An aspartate on a loop of the target sat amid a run of acidic neighbors, and in the starting model both chains of an antibody Fv reached for it. The target was a bacterial 8-oxo-dGTP diphosphatase. Every structure and binding effect I describe came from prediction, and none from a laboratory measurement.

Here was the target: MNRVTAATFIIVRPSKEILMQLRDADSKRYQNSWCFPGGTVEPDEDEIKTIIREIKEEYELDMDAEDCKELMIHDLSYGVSAKVFVCTPDADQNPVLHEGADMKWMKLDEIKKLQLGFEQEKIIPKLEEFLRDNH

And here was the starting Fv: VH: EVQLVESGGGLIQPGGSLRLSCAASGFNFDDYGMSWVRQAPGKGLEWVSVIYILGSSYYADSVKGRFTISRDNSKNTLYLQMSSLRAEDTAVYYCARRSNGRLAYWGQGTMVTVSS VL: DIQMTQSPFTLSASVGDRVTITCRASQSIFNFLNWYQQKPGKAPKLLIYAASNLQSGVPSRFSGSESGTDFTLTISSLQPEDFATYYCQQSYSFPRTFGQGTKVEIK

Structure prediction before any mutation:
């Protein structure tokens, strides 16, 4: 059983668009790939507090724990497991990019055409189900 | 059981200052954003302020620059520091626990009267 | 600021009546709309969130719906405890704004 050591966040706005992040060319893994971002769980945090901190650091978006819903555990082939959350910030907040080369709001149909970093294509079926069930 | 209890209201003259407190119990206070909402006598509800779990805060234009929301997680207490009070600040002030823009848990309110 | 316009301002109804209250947003707010009930001398109580979701512990006679920028709260069969003032509230943008309220009175 892999211990969860990372957390991944998927930001969705009212139009059902998802905020994707392009990894920059000097990243150690998955250079120039679109991804759902995230981070390592710190010793004094749980996964929900990790993503709230990372969302603020990477995008300057404010979140509360109840704005984030657990979606799944994503097991990576190199032994890392990430807990994945869908997060819905207040709609009047606008992201400011602080990490990565670019960001873009995309519909799920657009994302399905991308090769994603971190084996994240495996997340898409669960995300689609979640968005369909949550009107 | 979630409980929110406001205190610190009273009669104050225009231009005065007052600090409201909201004692929270029955939930992990650190995990939730908190809001203040007010209601002038015989009037509707008016949102005043929110503070998020990492300390960022937002205000209604009518109170911006005069009111400061804060929290002390070690005491499970939310604060509203009000200064430069005006007659139009007369209201019952409610604290509420925030979740994605909705307020499911409210205190009983504390009355602030600003009158000369 | 997003203005929320409720109608009617006051509504007289009898126990058992179907009651509808309308709230119009001055711009698109998607489903970021809540309904609250308030009785005299009490704090508001959340009834409906995200336009149509029933808050835990709220009777199923309450429901919400949306069409564009128009939002409706419906009480399918009014009960004696439902005589109160009802507020809509948008949670789409800052500042958060409430409608002016609809008072439901006994006929």
């Amino acid at each position: 059983m892999n211990r969860v050591t990372a957390a991944t966040f998927i930001i969705v706005r009212p139009s059902k668009e998802i905020l994707m992040q392009l990894r920059d060319a000097d990243s150690k893994r998955y250079q120039n790939s679109w991804c759902f971002p995230g981070g390592t769980v710190e010793p004094d945090e749980d996964e929900i507090k990790t993503i709230i901190r990372e969302i603020k650091e990477e995008y300057e978006l404010d979140m509360d724990a109840e704005d984030c819903k657990e979606l799944m555990i994503h097991d990576l082939s190199y032994g890392v497991s990430a807990k994945v959350f869908v997060c819905t910030p207040d709609a009047d907040q606008n992201p400011v990019l602080h990490e990565g080369a670019d960001m873009k709001w995309m519909k799920l149909d657009e994302i399905k055409k991308l090769q994603l970093g971190f084996e994240q294509e495996k997340i898409i079926p669960k995300l689609e189900e979640f968005l369909r069930d949550n009107h | 059981e979630v409980q929110l209890v406001e205190s610190g209201g009273g009669l104050i003259q225009p231009g005065g200052s007052l600090r409201l407190s909201c004692a929270a119990s029955g939930f992990n206070f650190d995990d939730y954003g908190m809001s203040w909402v007010r209601q002038a006598p015989g009037k509707g509800l008016e949102w005043v302020s929110v503070i998020y779990i990492l300390g960022s805060s937002y205000y209604a234009d009518s109170v911006k620059g005069r009111f400061t929301i804060s929290r002390d997680n070690s005491k499970n207490t939310l604060y509203l520091q009000m200064s430069s009070l005006r007659a139009e600040d007369t209201a019952v002030y409610y604290c509420a626990r925030r979740s994605n823009g909705r307020l499911a848990y409210w205190g009983q309110g504390t009355m602030v009267t600003v009158s000369s | 600021d997003i203005q929320m316009t409720q109608s009617p301002f006051t509504l007289s109804a009898s126990v058992g009546d179907r009651v509808t209250i309308t709230c119009r947003a001055s711009q698109s707010i998607f489903n970021f709309l809540n309904w609250y009930q308030q009785k005299p001398g009490k704090a508001p109580k959340l009834l409906i969130y995200a336009a149509s979701n029933l808050q835990s512990g709220v009777p199923s006679r309450f429901s919400g719906s949306e069409s564009g920028t128009d939002f409706t709260l419906t009480i399918s069969s009014l009960q004696p405890e439902d005589f109160a003032t009802y507020y809509c509230q948008q949670s789409y943008s800052f500042p958060r704004t409430f409608g002016q309220g609809t008072k439901v009175e006994i006929k």

I'll mark binder residues VH or VL and leave target residues bare, numbering each chain sequentially rather than by an antibody convention. Our aspartate was D90, which formed salt bridges with VH R98 and VL R96. The site also included D62, D64, E66, D67 and D92, with nonpolar surface at I52 and P14. Each step was compared with the best design so far, the incumbent.

Step one combined VH S56→P and VL F94→W. The serine had hydrogen-bonded to K56 and D62, while the phenylalanine lay against D92 and made a backbone hydrogen bond with it. The calculation disfavored the pair. No reliable pose emerged, but proline lacks the serine's hydroxyl, and tryptophan may have been too bulky.

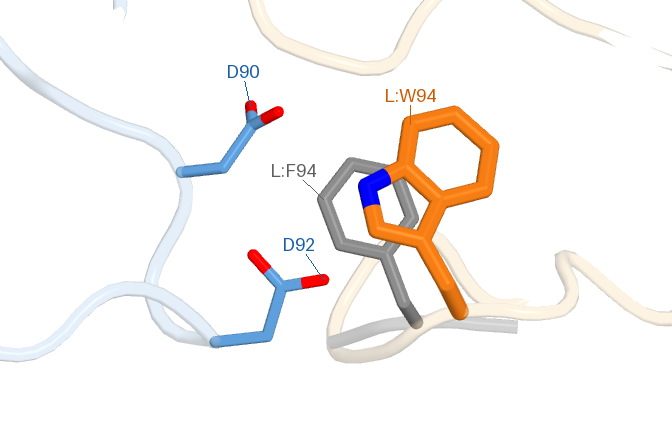
VL F94→W beside D90 and D92, with the old side chain gray, the new one orange and target residues blue. Here and below, any dashes link polar atoms that lie close in one sampled model; the text counts only contacts that most of the models share.

Step two made VL Y92→F and VL F94→I. The tyrosine had rested on P14 and A91, bonding backbone to backbone with A91 and D92, and the phenylalanine had covered D92. This variant scored below the incumbent. Its placement was uncertain, but since the tyrosine's bonds needed no hydroxyl, losing the ring at VL 94 seemed the likelier cost.

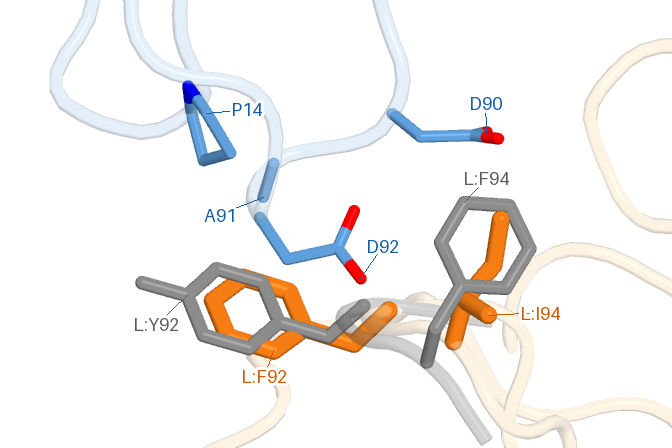
VL Y92→F and VL F94→I near P14, D90, A91 and D92.

In step three, VH D31→W replaced a salt-bridge partner of K49, and VH G33→H replaced a glycine whose backbone bonded to D64. The design was predicted to bind more weakly. Without a trustworthy pose, I could only infer that the charge pair was missed, or that histidine crowded the backbone's close approach.

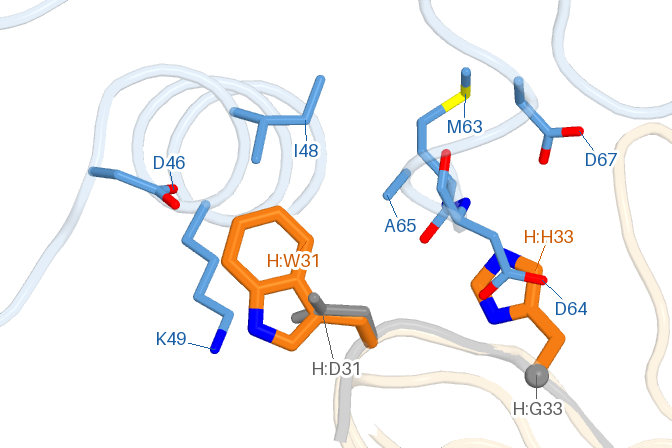
VH D31→W and VH G33→H, laid onto the earlier pose near K49, D64 and A65.

Step four brought VH Y52→K and VH S56→N. The tyrosine had lain across D62 and D64 and hydrogen-bonded to D90; the serine had linked K56 and D62. The modelled interface deteriorated, leaving no dependable geometry. Lysine looked well matched to so many acids, but perhaps a flexible charge could not replace a broad ring.

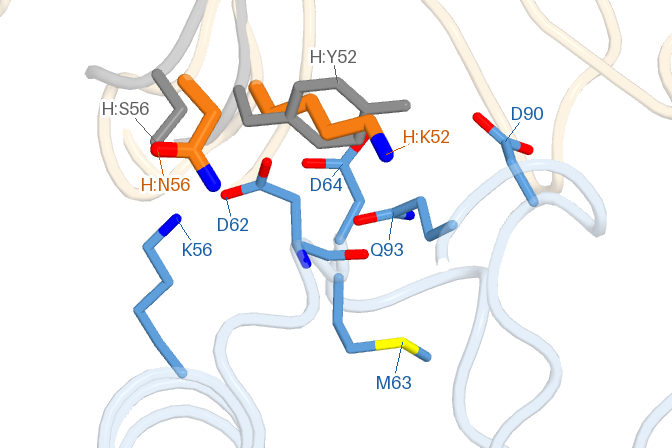
VH Y52→K and VH S56→N, overlaid on the earlier pose with K56, D62, D64 and D90.

Step five paired VH S56→V, at that same link to K56 and D62, with VH R98→H, where arginine had bridged D64, D67 and D90. It was disfavored by the calculation. The new contacts were unresolved, though either change could have hurt: valine has no hydroxyl, and histidine is short and mostly neutral.

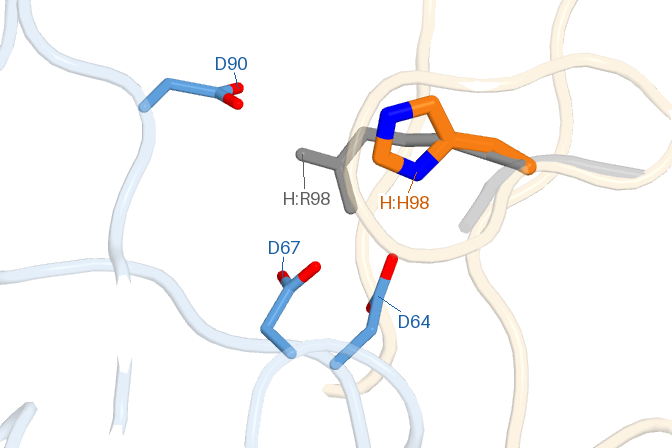
VH R98→H, placed on the earlier pose among D64, D67 and D90.

Step six involved the nonpolar contacts, with VH L54→I at a residue touching I52 and VL F32→Y at one touching P14. Predicted binding weakened. There was no convincing pose, and the old contacts did not explain why such modest substitutions should matter.

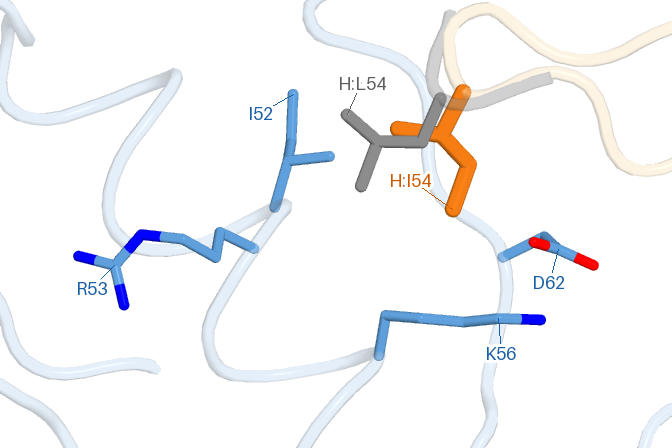
VH L54→I near I52, R53, K56 and D62.

Step seven exchanged rings for leucines through VH Y52→L and VL F30→L. The tyrosine had engaged D62, D64 and D90, and the phenylalanine had leaned on P14. The result scored below the incumbent, still the starting design, and could not be placed with confidence. Leucine plausibly offered too little surface, and it had no hydroxyl for D90.

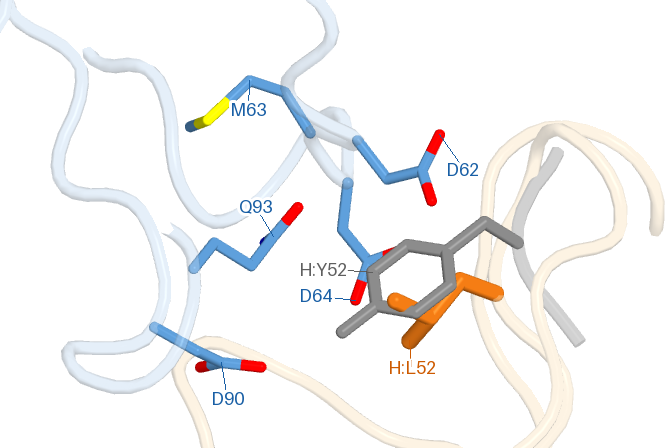
VH Y52→L beside D62, D64 and D90.

Step eight made VH R98→K and VH S99→Y. The arginine had paired with D64, D67 and D90, while the serine had touched and hydrogen-bonded to E66. The calculation favored this design, and it became the incumbent. Lysine kept the arginine's salt bridges, added one to E66 and pressed against D90, while tyrosine lay on E66 without the hydrogen bond. Nearby, VH N100 lost its backbone bond to D67, and VL contacts shifted around A91 and D92. Lysine may have fitted the acidic cluster better, although the substitutions were not tested apart.

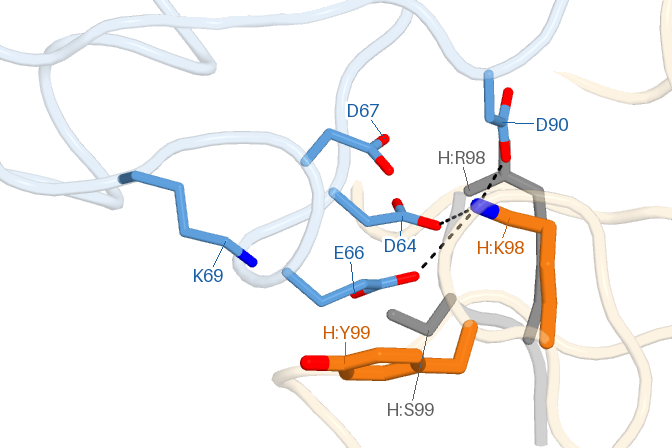
VH R98→K and VH S99→Y with D64, E66, D67 and D90.

Step nine introduced VH Y52→K and VH L54→E. The tyrosine had now been covering D62, M63, D64 and D90, still bonded to the last, and the leucine had touched I52 and K56. The design was predicted to bind far more weakly, with no settled pose. Both new charges had possible partners, but these presumably failed to repay the lost packing.

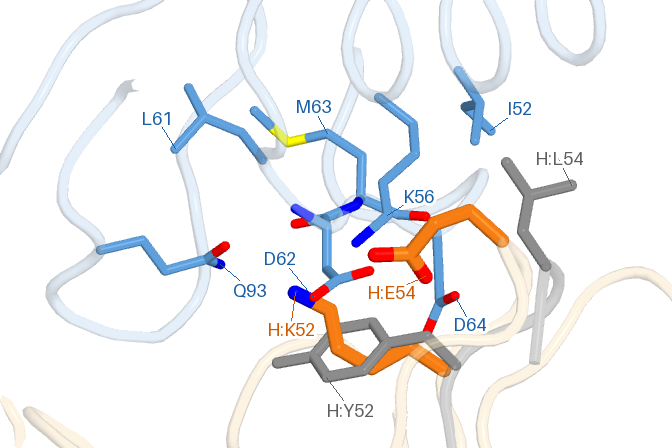
VH Y52→K and VH L54→E, laid onto the earlier pose near I52, K56, D62 and D64.

Step ten tried VH S56→T and VH K98→T. The serine had bonded to K56 and D62, and the lysine had bridged D64, E66, D67 and D90. The modelled interface deteriorated sharply. No reliable structure showed why, but threonine preserved a hydroxyl at VH 56 while removing the charge at VH 98, so I suspected the latter.

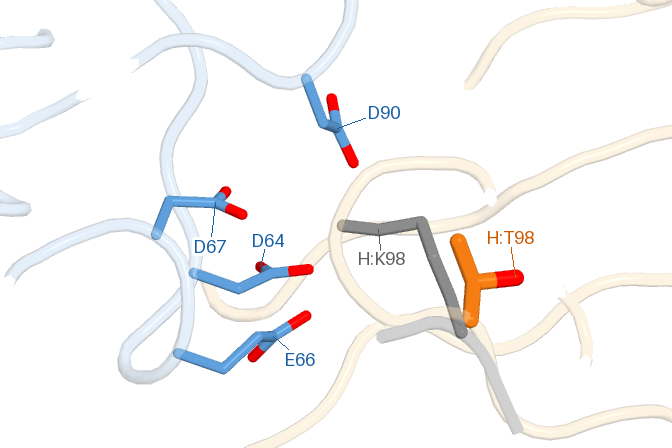
VH K98→T, overlaid on the earlier pose among D64, E66, D67 and D90.

Step eleven joined VH G33→D to VH N100→I. The glycine's backbone had bonded to D64, whereas the asparagine only grazed E66, D67 and D90. This pair scored far below the incumbent. Its pose was doubtful, but an aspartate beside D64 would probably have brought both crowding and repulsion.

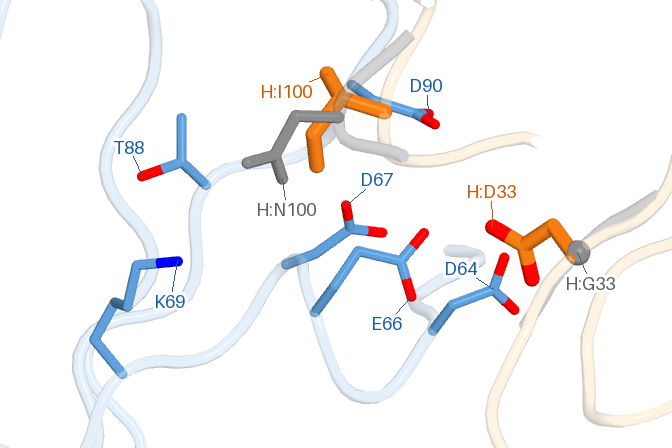
VH G33→D and VH N100→I, placed on the earlier pose near D64, E66, D67 and D90.

In step twelve, VH N100→G removed that lightly touching side chain, and VL F94→D replaced a ring then resting on A91. The calculation strongly disfavored the variant and gave no firm placement. The added acid may have been repelled by D90 and D92, and glycine may have loosened its loop.

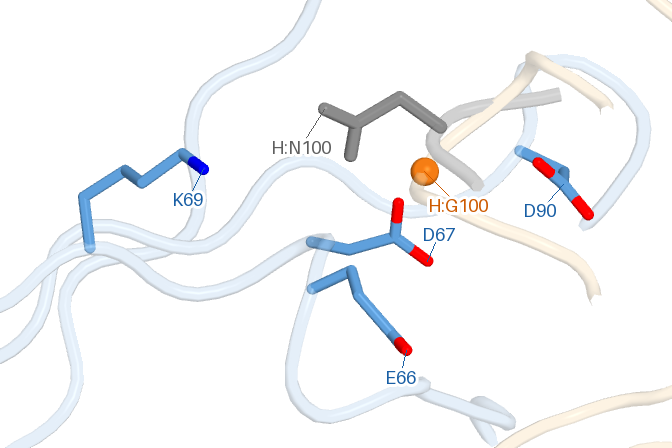
VH N100→G beside E66, D67, K69 and D90.

Step thirteen combined VH S56→T, at the contact with K56 and D62, and VH N100→Y, at the fringe of E66, D67 and D90. Predicted binding fell steeply. With no credible pose, crowding by either larger side chain remained a guess. Yet this loss came with VH K98 intact, so the threonine at VH 56 could not be assumed harmless in step ten.

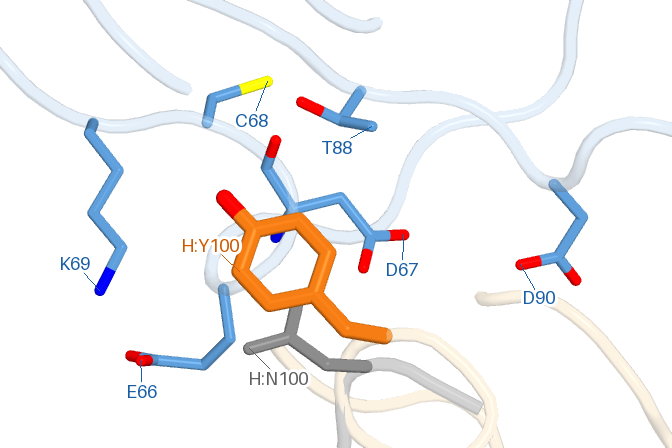
VH N100→Y near E66, D67, T88 and D90.

Step fourteen made VH Y32→L and VL Y92→F. The VH tyrosine had only brushed D64 and E66; the VL tyrosine had lain against P14 and D92, sharing a backbone bond with D92. The prediction was essentially unchanged, and the incumbent stayed. Leucine settled against E66, and phenylalanine kept the VL tyrosine's contacts. That hydroxyl appeared dispensable, pointing again to VL F94→I as the likelier problem in step two.

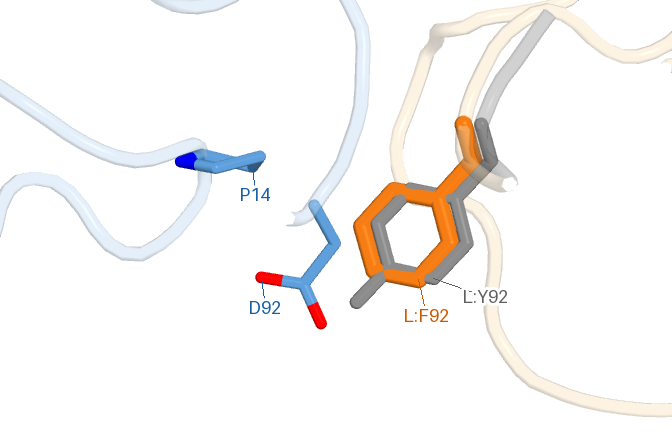
VL Y92→F against P14 and D92.

Step fifteen brought VH Y99→S and VL S91→T. The tyrosine had rested on E66, and the VL serine had scarcely reached D90 and A91. The design was predicted to bind more tightly, and both substitutions were carried forward. The restored serine hydrogen-bonded to E66, while threonine remained marginal. VH N100 gained a hydrogen bond to D67 and VL F32 met A91, though VH Y52 lost its packing against D64. A hydrogen bond may have suited E66 better than a ring did, and the tyrosine from step eight was evidently not essential.

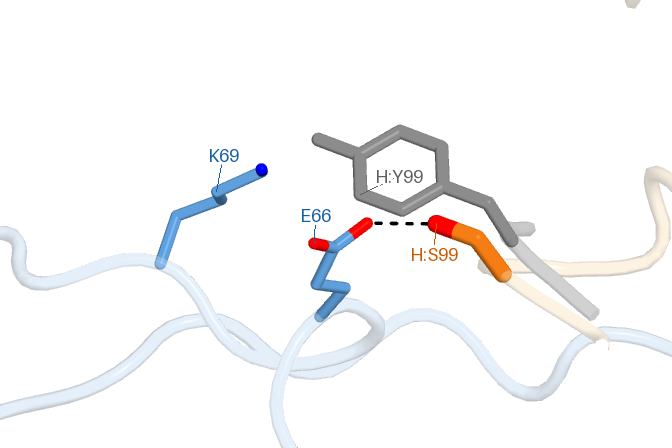
VH Y99→S beside E66 and K69.

Step sixteen paired VH N100→Q with VL F32→V. The asparagine had hydrogen-bonded to D67, and the phenylalanine had touched P14, D90 and A91. The modelled interface improved greatly, giving a new incumbent. Glutamine lay along D67 and T88, with a backbone hydrogen bond to D67, and valine retained P14 and A91. VH K98 regained a salt bridge to D67 and close contact with D90, while VL F30 reached S15. The longer amide and smaller hydrophobe may together have let the loops seat more closely.

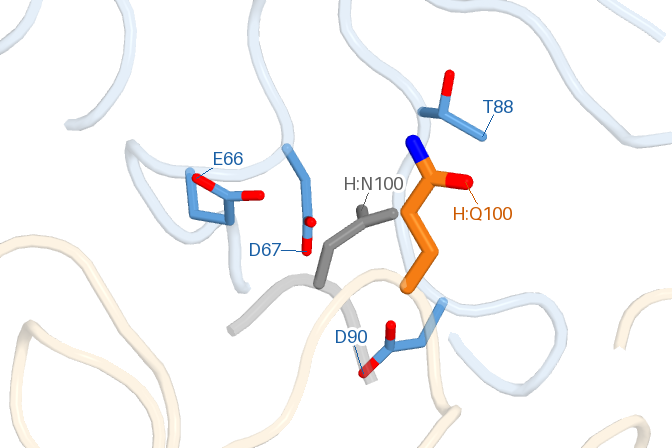
VH N100→Q with E66, D67, T88 and D90.

Step seventeen made VH K98→Y and VL S93→N. The lysine had bridged D64, D67 and D90, while the serine hardly met D92. The variant scored far below the incumbent. Tyrosine touched and hydrogen-bonded to D90, but the salt bridges vanished, as did the backbone bonds from VH G33 and VH I53 to D64. New contacts between VH Q100 and E66 apparently could not compensate. Since the asparagine stayed peripheral, the lost charge was the likeliest cause.

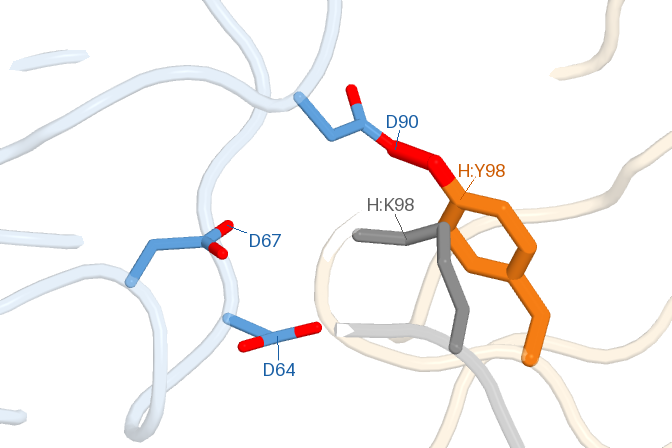
VH K98→Y among D64, D67 and D90.

The best design was therefore that of step sixteen, predicted to bind far more tightly than the start. It carried VH R98→K, VH N100→Q, VL F32→V and VL S91→T.

Its sequence was: VH: EVQLVESGGGLIQPGGSLRLSCAASGFNFDDYGMSWVRQAPGKGLEWVSVIYILGSSYYADSVKGRFTISRDNSKNTLYLQMSSLRAEDTAVYYCARKSQGRLAYWGQGTMVTVSS VL: DIQMTQSPFTLSASVGDRVTITCRASQSIFNVLNWYQQKPGKAPKLLIYAASNLQSGVPSRFSGSESGTDFTLTISSLQPEDFATYYCQQTYSFPRTFGQGTKVEIK

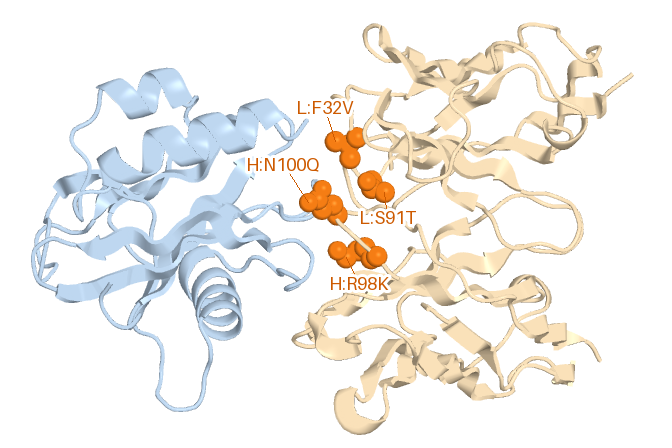
The final complex, with the target pale blue, the binder pale orange and side chains that differ from the start as orange spheres.

So what did this target want? Substitutions always came in pairs, so individual preferences remained inferences. The predictions favored positive charge at the acidic center, with lysine at VH 98 facing D64, D67 and D90, and the unchanged VL R96 facing D90 and D92. Around it they favored neutral polar groups: serine at VH 56 for K56 and D62, serine at VH 99 for E66, and glutamine at VH 100 along D67 and T88. The best model also kept glycine at VH 33 and rings at VH 52 and VL 94. Hydrophobic side chains covered the edges, with VH I53 and VH L54 on I52, and VL F30 and the compact VL V32 on P14.

The predictions disfavored designs that removed the charge at VH 98, added acids at the interface, enlarged VH G33 or VH S56, or traded VH Y52 away. Even on this acidic surface, they preferred the designs that kept that tyrosine's ring and hydroxyl to those that offered another lysine.